# Substitutions in a minibinder against a salt-induced outer membrane protein

The target is a salt-induced outer membrane protein from Pseudomonadota.

Target sequence: MLNRLHLSIFTLLFVPLIAHANDAPTPVPVPTWNGEGELGFTQARGNTDSNILNAKLGLGRSDGPWDHSINVEALNNTTGGVRTAEQYVVGAKTKYAYNERAYSFAALNWQKDHFAAFRLQQGIEIGAGRNVLHEPDHSLDLSLGLGYRETVANDAALTKKTNPTVSVGLNYLLGLSPSATFTQDLNVTTGKDNTYTEAVTGLKVTINASLALKSSYTVKHNSTVPVGSKATDTVTAVTLVYGF

Starting binder sequence: SEEERRRREERFRKKPELFLELVADMAELQEEAARSGADSPEEKQEVERRQAQILAKFLRKDAEIEAAAQ

Modelled complex:
């Protein structure tokens, strides 16, 4: 029996709107909640059989100048009946907007993969960003962060390293039509021992008010990896997107 | 309006749980397929059929949530 009860724990992210205590009559912005789930389940047949499951859940809350978000991801791959990838990601970010263009942020991330070059990666950062281009269907966001990153290598010693980091982020969105959206996300995080680059290209096509189909291509590059590990990993995914 | 706000809140209360149900059902199917070693064409077809059934259930429940919000 799979852990359906464990997945139900995520309903705690389903927090009702918090009303301010009104001991004093002040205007209070009404927080807005939003969220999105993605699910891809792909089977390959032929000379090699594989099953790939990729699930993501993102939840956000906007409250005046504040924007809070949490995201979780699970990816499992089975090839020839044997598990060859098992990745879990948790991220959280809080942004404070000074105006429509400029903000500061704090973020944390956690990633575990039993089969990757680094079986655990986690980090914290603080920084600032700017919406350089801010139009309804055309946006560009650039950011700079400072923080720390800890890795545990997938080697016999389980080598642990913790380094201060600098990061640069780029998030680009272009509405191609009322129903099609292009995105390009780039993150470069560098420290003493490694420079990590993640690039995600996405195309999302709306099916209806709640559903879309997304095609994405992810490139992850580590400049320094354990002996026997590859520096670059790529993933092509087609997912069902469910908005709420 | 107040009624529209209540409808949005009701959808946000129900839809993440429905999505997590879909994920759980698909994860269970993946684990079963991995354990069986699904080597025959018949077994592989059965996995595909169950995927379609899980998705159909999800779509039906989503339609019920939207209908109740009308």
């Amino acid at each position: 029996m799979l852990n359906r009860l464990h997945l139900s724990i995520f309903t705690l992210l389903f927090v009702p709107l918090i009303a301010h205590a009104n001991d004093a009559p002040t205007p209070v912005p009404v927080p807005t909640w939003n969220g999105e789930g993605e699910l891809g389940f792909t089977q390959a047949r032929g000379n090699t059989d594989s099953n790939i499951l990729n699930a993501k859940l993102g939840l956000g809350r906007s409250d005046g100048p504040w924007d809070h978000s949490i995201n979780v991801e699970a990816l499992n791959n089975t090839t020839g009946g044997v598990r060859t990838a098992e990745q879990y990601v948790v991220g959280a970010k809080t942004k404070y907007a000074y105006n429509e263009r400029a903000y500061s942020f704090a973020a944390l991330n956690w990633q575990k993969d039993h089969f990757a070059a680094f079986r655990l990666q986690q980090g914290i950062e603080i920084g600032a960003g700017r919406n350089v281009l801010h139009e309804p269907d055309h946006s560009l966001d650039l950011s700079l962060g400072l923080g720390y990153r800890e890795t545990v290598a997938n080697d016999a010693a389980l080598t642990k390293k913790t380094n201060p980091t600098v990061s640069v982020g780029l998030n680009y969105l272009l509405g191609l039509s009322p129903s099609a959206t292009f995105t390009q996300d780039l993150n470069v995080t560098t420290g003493k021992d490694n420079t990590y680059t993640e690039a995600v290209t996405g195309l999302k096509v709306t099916i209806n008010a709640s559903l879309a189909l997304k095609s994405s291509y992810t490139v992850k590059h580590n400049s320094t990896v354990p002996v026997g590990s590859k520096a670059t990993d790529t993933v092509t995914a087609v997912t069902l997107v469910y908005g709420f | 309006s107040e009624e529209e706000r209540r409808r949005r809140e009701e959808r946000f209360r129900k839809k993440p749980e429905l999505f997590l149900e879909l994920v759980a059902d698909m994860a269970e199917l993946q684990e079963e397929a991995a354990r069986s070693g699904a080597d025959s064409p018949e077994e592989k077809q059965e996995v595909e059929r169950r995927q379609a059934q899980i998705l159909a259930k999800f779509l039906r429940k989503d339609a019920e949530i939207e209908a109740a919000a009308q």

All structures and binding effects here are computed predictions, not experimental measurements.

## The two helices and the edges of the site

Round 1 changes binder phenylalanine 58, which lies against target Tyr242, to valine. The variant shows a predicted loss in affinity, so the starting design remains the baseline. Val58 makes no lasting contact, probably because its short side chain cannot reach the tyrosine ring from helix 2.

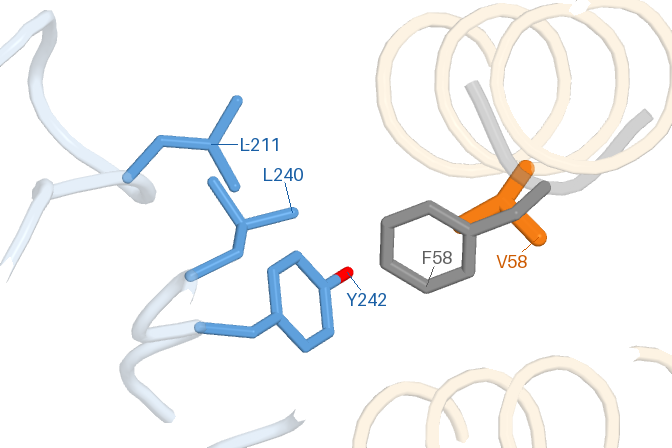
Phenylalanine 58 to valine, with the old side chain gray, the new one orange, and target Leu211, Leu240 and Tyr242 blue. Each close-up shows one of several predicted models, with close polar atoms joined by dashes; some don't hold up in repeat predictions, and the text doesn't count them.

Round 2 changes arginine 5, a helix 1 residue with no consistent target partner, to histidine. The modelled interaction is essentially unaffected, and the baseline stands. His5 meets target Val30 and binder Glu66 hydrogen-bonds to target Ser210, but these peripheral contacts seem to add little.

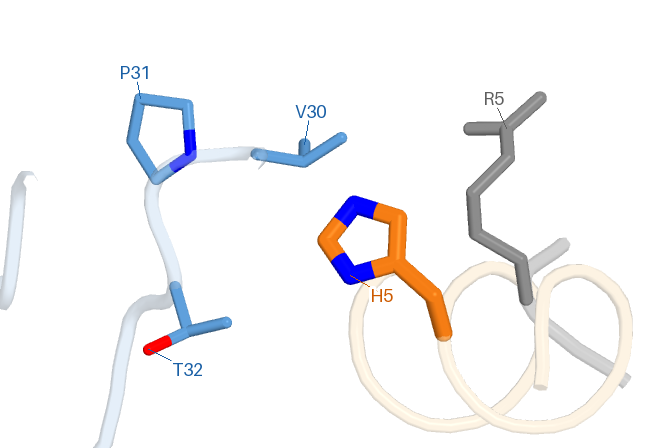
Arginine 5 to histidine, with target Val30, Pro31 and Thr32.

Round 3 changes lysine 44 to glutamine. The lysine rests on target Arg45 and forms a salt bridge with target Asp49. The variant is predicted to bind about as well as the baseline and is not kept. Gln44 stays against Arg45 without the salt bridge, while binder Phe58 reaches target Leu211. The charge pair therefore seems dispensable.

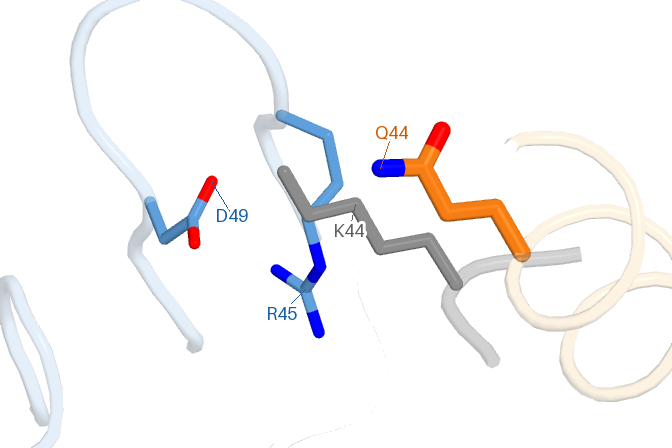
Lysine 44 to glutamine, with target Arg45 and Asp49.

Round 4 combines phenylalanine 12 to tyrosine, lysine 15 to threonine, lysine 44 to phenylalanine and phenylalanine 58 to tyrosine. In the baseline, Phe12 sits among target Trp33, Asn34, Leu59 and Phe244, and Lys15 lies along target Tyr242 and Phe244 while hydrogen-bonding to Ser210. Lys44 and Phe58 have the partners described above.

These substitutions leave the predicted hold on the target far looser and are discarded. The variant cannot be placed reliably, so its contacts are unknown. Disturbed packing around the target's aromatic residues is plausible, but no single substitution can be blamed.

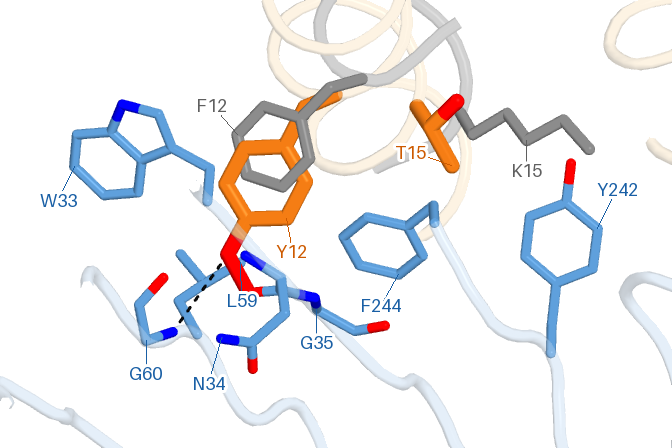
Phenylalanine 12 to tyrosine and lysine 15 to threonine, with target Trp33, Asn34, Leu59, Tyr242 and Phe244.

## Helix 1 along the target strands

Round 5 changes alanine 34, which touches target Thr78, to glutamine. With this substitution, modelled binding appears about the same, and alanine stays. Gln34 adds a hydrogen bond to Thr78, and binder Arg5 meets target Val30. The new bond may only replace similar bonds to water.

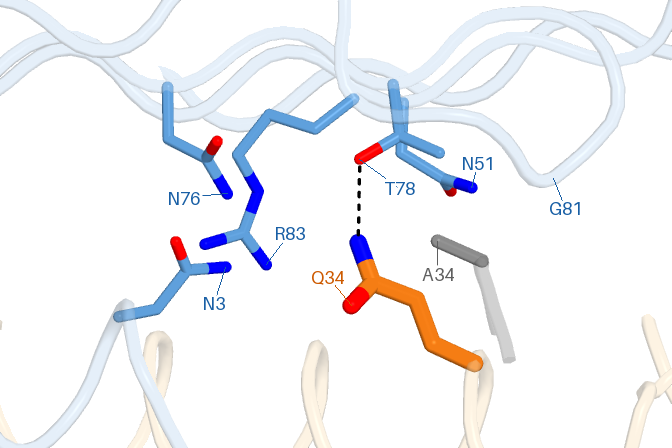
Alanine 34 to glutamine, with target Asn51, Asn76, Thr78 and Arg83.

Round 6 combines glutamate 9 to glycine, leucine 20 to phenylalanine, glutamate 48 to methionine and glutamate 66 to aspartate. Glu9 and Glu48 have no regular target partners, Leu20 grazes target Thr11 and Leu57, and Glu66 grazes target Ser210.

The predicted effect on binding is detrimental, and the set is dropped. Phe20 settles against target Leu57, the other new residues make no lasting contact, and binder Phe19 loses target Leu39. Glycine may destabilize helix 1, or the added ring may shift its neighbor, but the round cannot separate these causes.

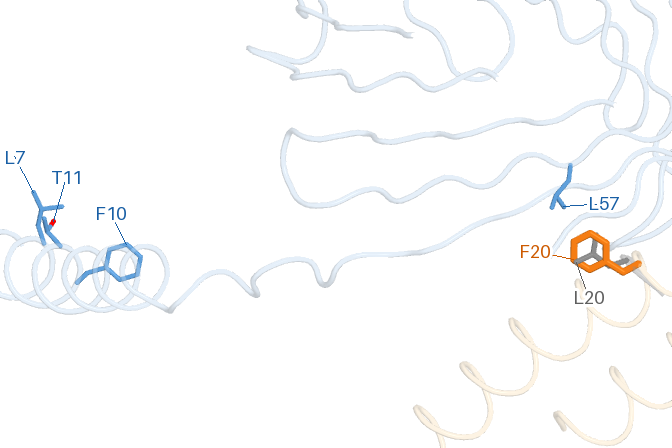
Leucine 20 to phenylalanine, with target Leu7, Phe10, Thr11 and Leu57.

Round 7 changes alanine 24, which only brushes target Leu7, to tyrosine. The variant shows essentially no change in computed affinity and is not adopted. Tyr24 finds no stable partner, suggesting that this position lies outside the binding face.

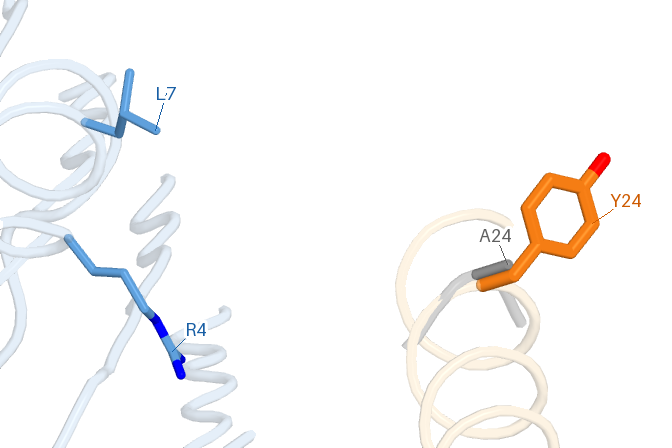
Alanine 24 to tyrosine, with target Arg4 and Leu7.

Round 8 combines leucine 22 to phenylalanine, glutamine 30 to tyrosine, alanine 33 to valine and glutamine 51 to lysine. Leu22 touches target Leu39, and Ala33 has no consistent partner. Binder Gln30 and Gln51 both lie against target Phe41, and Gln30 also hydrogen-bonds to the backbone of target Asn51.

The predicted interaction benefits, and this variant becomes the baseline. Tyr30 fits against target Phe41, Asn51, Ile52, Leu53 and Asn76. It hydrogen-bonds to the target backbone at Asn51, Asn76, Asn77 and Thr78, and to the side chains of Asn76 and Thr78. Binder Phe22 spans target Leu39 and Leu240, and binder Val23 now also reaches Leu39. Val33 and Lys51 both touch target Phe41, with the lysine hydrogen-bonding to its backbone.

Tyrosine, with its ring and hydroxyl, plausibly suits this mixed nonpolar and polar patch, although the gain can be assigned only to the whole set.

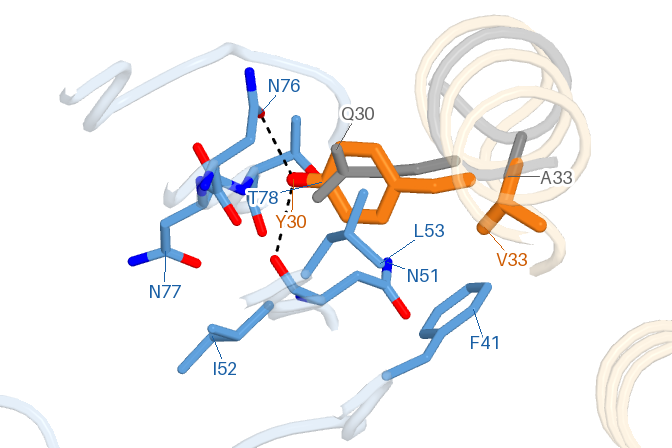
Glutamine 30 to tyrosine and alanine 33 to valine, with target Phe41, Asn51, Ile52, Leu53, Asn76, Asn77 and Thr78.

Round 9 changes the new phenylalanine 22, on target Leu39 and Leu240, to tryptophan. Relative to the baseline, the variant is expected to bind about the same, so phenylalanine stays. Trp22 keeps the same partners, suggesting that the larger ring has little more to cover. Binder Phe19 trades target Leu39 for Lys56, and binder Met26 gains target Phe41.

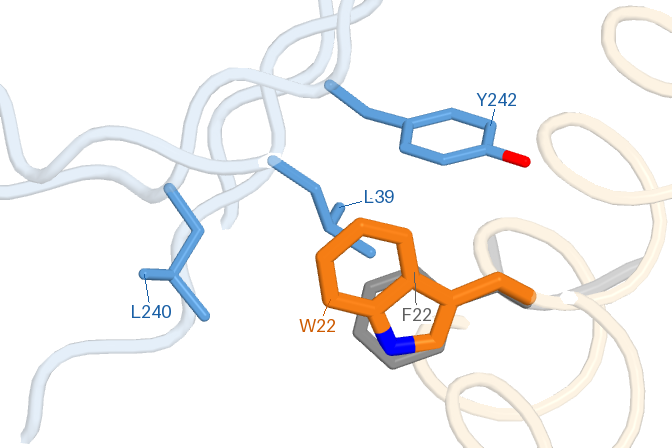
Phenylalanine 22 to tryptophan, with target Leu39, Leu240 and Tyr242.

## The start and middle of helix 1

Round 10 changes arginine 5, which in this baseline rests on target Val30, to isoleucine. This leaves the modelled hold on the target much as it was, and arginine is retained. Ile5 only skims Val30, while binder Lys51 gains a hydrogen bond to target Gln43. As with histidine, position 5 seems to matter little.

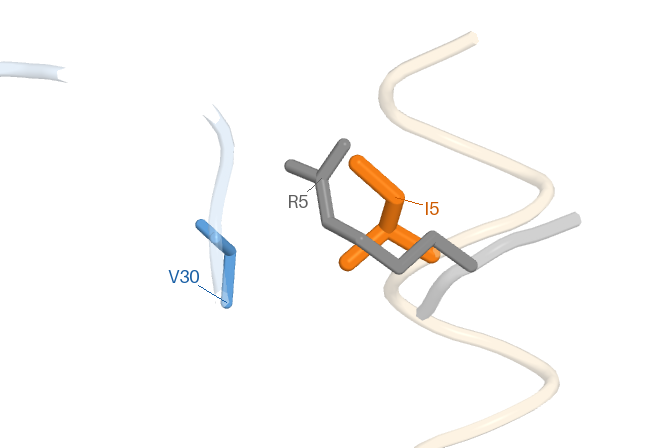
Arginine 5 to isoleucine, with target Val30.

Round 11 changes proline 16, which contacts target Phe244, to threonine. In the presence of this substitution, predicted binding appears enhanced, and the variant becomes the baseline. Thr16 touches target Leu59 as well as Phe244, and binder Leu20 settles onto target Leu57, although binder Lys15 loses its hydrogen bond to target Ser210. Threonine restores the backbone amide hydrogen that proline lacks, which may let the helix sit more evenly on these leucines.

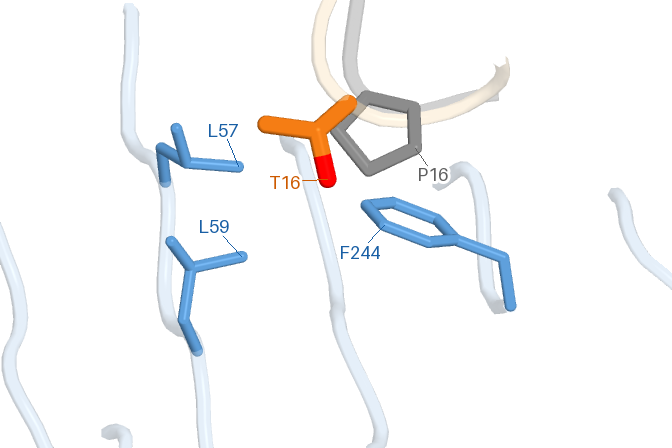
Proline 16 to threonine, with target Leu57, Leu59 and Phe244.

Round 12 combines phenylalanine 19 to leucine, leucine 20 to methionine, methionine 26 to leucine and glutamate 48 to aspartate. Phe19 covers target Gly37, Glu38, Leu39, Leu57 and Tyr242. Leu20 touches target Leu57, Met26 touches target Leu39, and Glu48 grazes target Gln43.

The computed effect on binding is strongly detrimental, and the baseline stands. Leu19 loses target Glu38 and Leu39 while gaining Phe244, and the other substituted positions keep their partners. Binder Val23 loses target Ala55. Target Arg45 gains hydrogen bonds to the backbone of binder Gly37 and Ala38, and its charge is no longer close to that of binder Lys44. Losing the flat ring over the target's glycine is a likely cause of the decline, but that substitution is not tested alone.

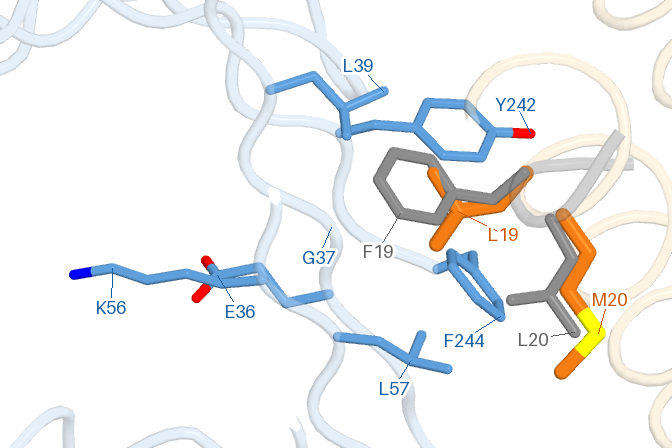
Phenylalanine 19 to leucine and leucine 20 to methionine, with target Gly37, Leu39, Leu57, Tyr242 and Phe244.

## The connecting loop and both ends of the interface

Round 13 changes aspartate 39, a loop residue near the like charge of target Asp49, to asparagine. The variant shows about the same predicted affinity and is not carried forward. Asn39 removes the charge and makes only glancing contact with Asp49, so the repulsion is probably weak.

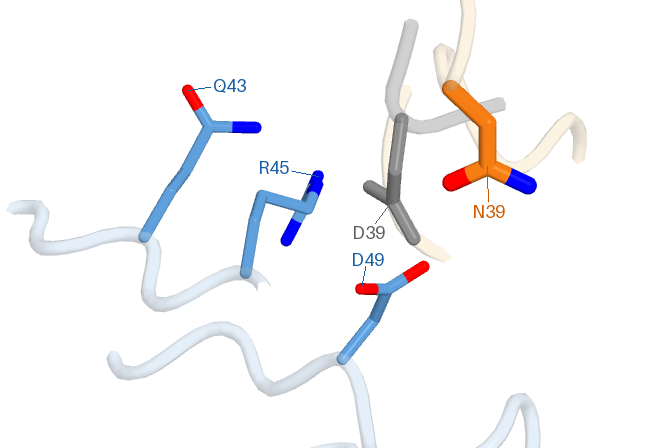
Aspartate 39 to asparagine, with target Gln43, Arg45 and Asp49.

Round 14 combines glutamate 9 to lysine, phenylalanine 12 to histidine, lysine 15 to leucine and phenylalanine 58 to methionine. Glu9 now rests on target Trp33, and Phe12 on target Trp33, Asn34, Leu59 and Phe244. Lys15 lies along target Tyr242 and Phe244, and binder Phe58 also meets Tyr242.

The modelled interaction suffers greatly, and the set is rejected. No dependable bound arrangement emerges, so contacts cannot explain the loss. As in round 4, positions 12, 15 and 58 change together, which suggests that this group helps anchor the binder.

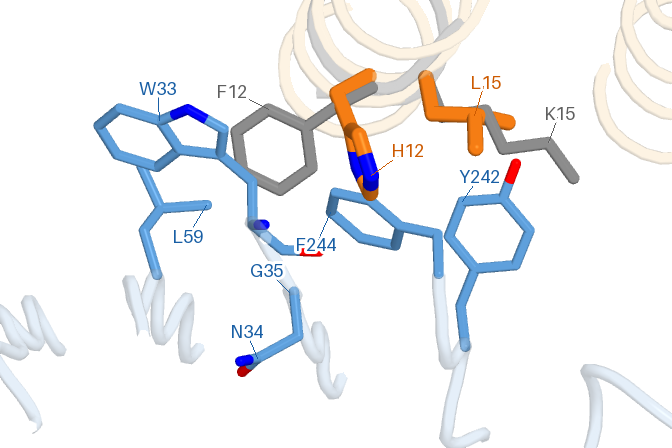
Phenylalanine 12 to histidine and lysine 15 to leucine, overlaid on the baseline pose, with target Trp33, Asn34, Leu59, Tyr242 and Phe244.

Round 15 repeats alanine 34 to glutamine, now in a baseline where the alanine only brushes target Thr78. The variant is predicted to bind about the same, and alanine stays. Gln34 lies against Thr78 and hydrogen-bonds to it, but binder Tyr30 loses its bond to that residue's backbone, possibly offsetting any gain.

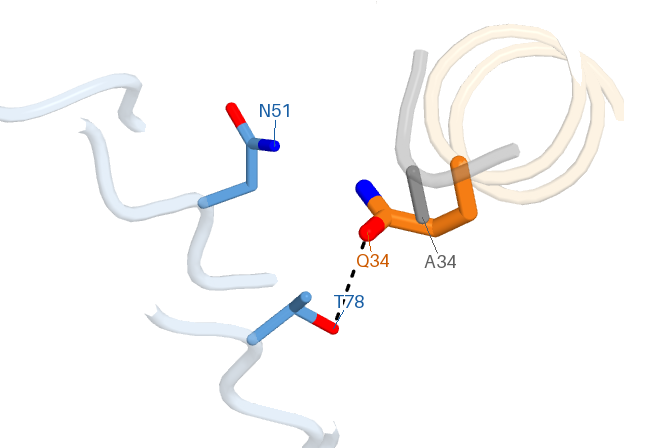
Alanine 34 to glutamine, with target Asn51 and Thr78.

## The whole interface

The best design is the round 11 variant, which is predicted to bind far better than the start. It carries proline 16 to threonine, leucine 22 to phenylalanine, glutamine 30 to tyrosine, alanine 33 to valine and glutamine 51 to lysine.

Final binder sequence: SEEERRRREERFRKKTELFLEFVADMAELYEEVARSGADSPEEKQEVERRKAQILAKFLRKDAEIEAAAQ

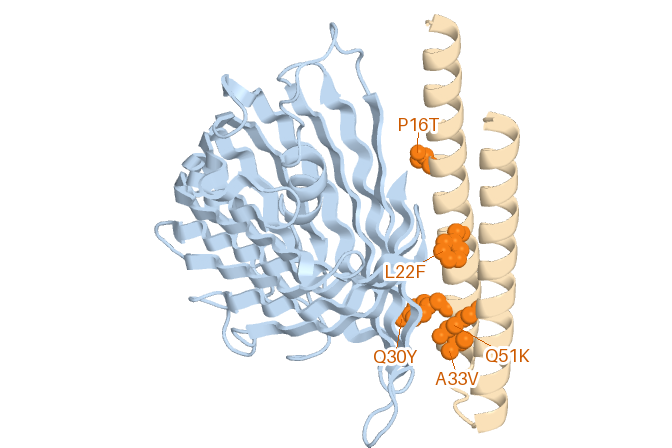
The final complex, with the target pale blue, the binder pale orange, and side chains that differ from the start as orange spheres.

The predictions favor a helix that lays aromatic and other nonpolar side chains along the target's strands. Binder Phe12 covers target Trp33, Leu59 and Phe244, and binder Phe19 covers target Gly37 and Leu39, supported by binder Leu20, Val23 and Met26. Position 22 accepts phenylalanine or tryptophan, and position 16 prefers threonine to proline. Binder Lys15, Phe58 and the hydrogen-bonding Asp62 surround target Tyr242. Around target Phe41, the favored set includes binder Val33, Lys51 and Tyr30, which also bonds to target Asn76 and Thr78.

The predictions argue against shrinking binder Phe58 to valine, and against the combinations that replace Phe12 or Phe19 or put glycine into helix 1, although individual causes within those sets remain unresolved. The single substitutions at binder positions 5, 24, 34, 39 and 44 offer little predicted benefit, even when they add a hydrogen bond or remove a like charge.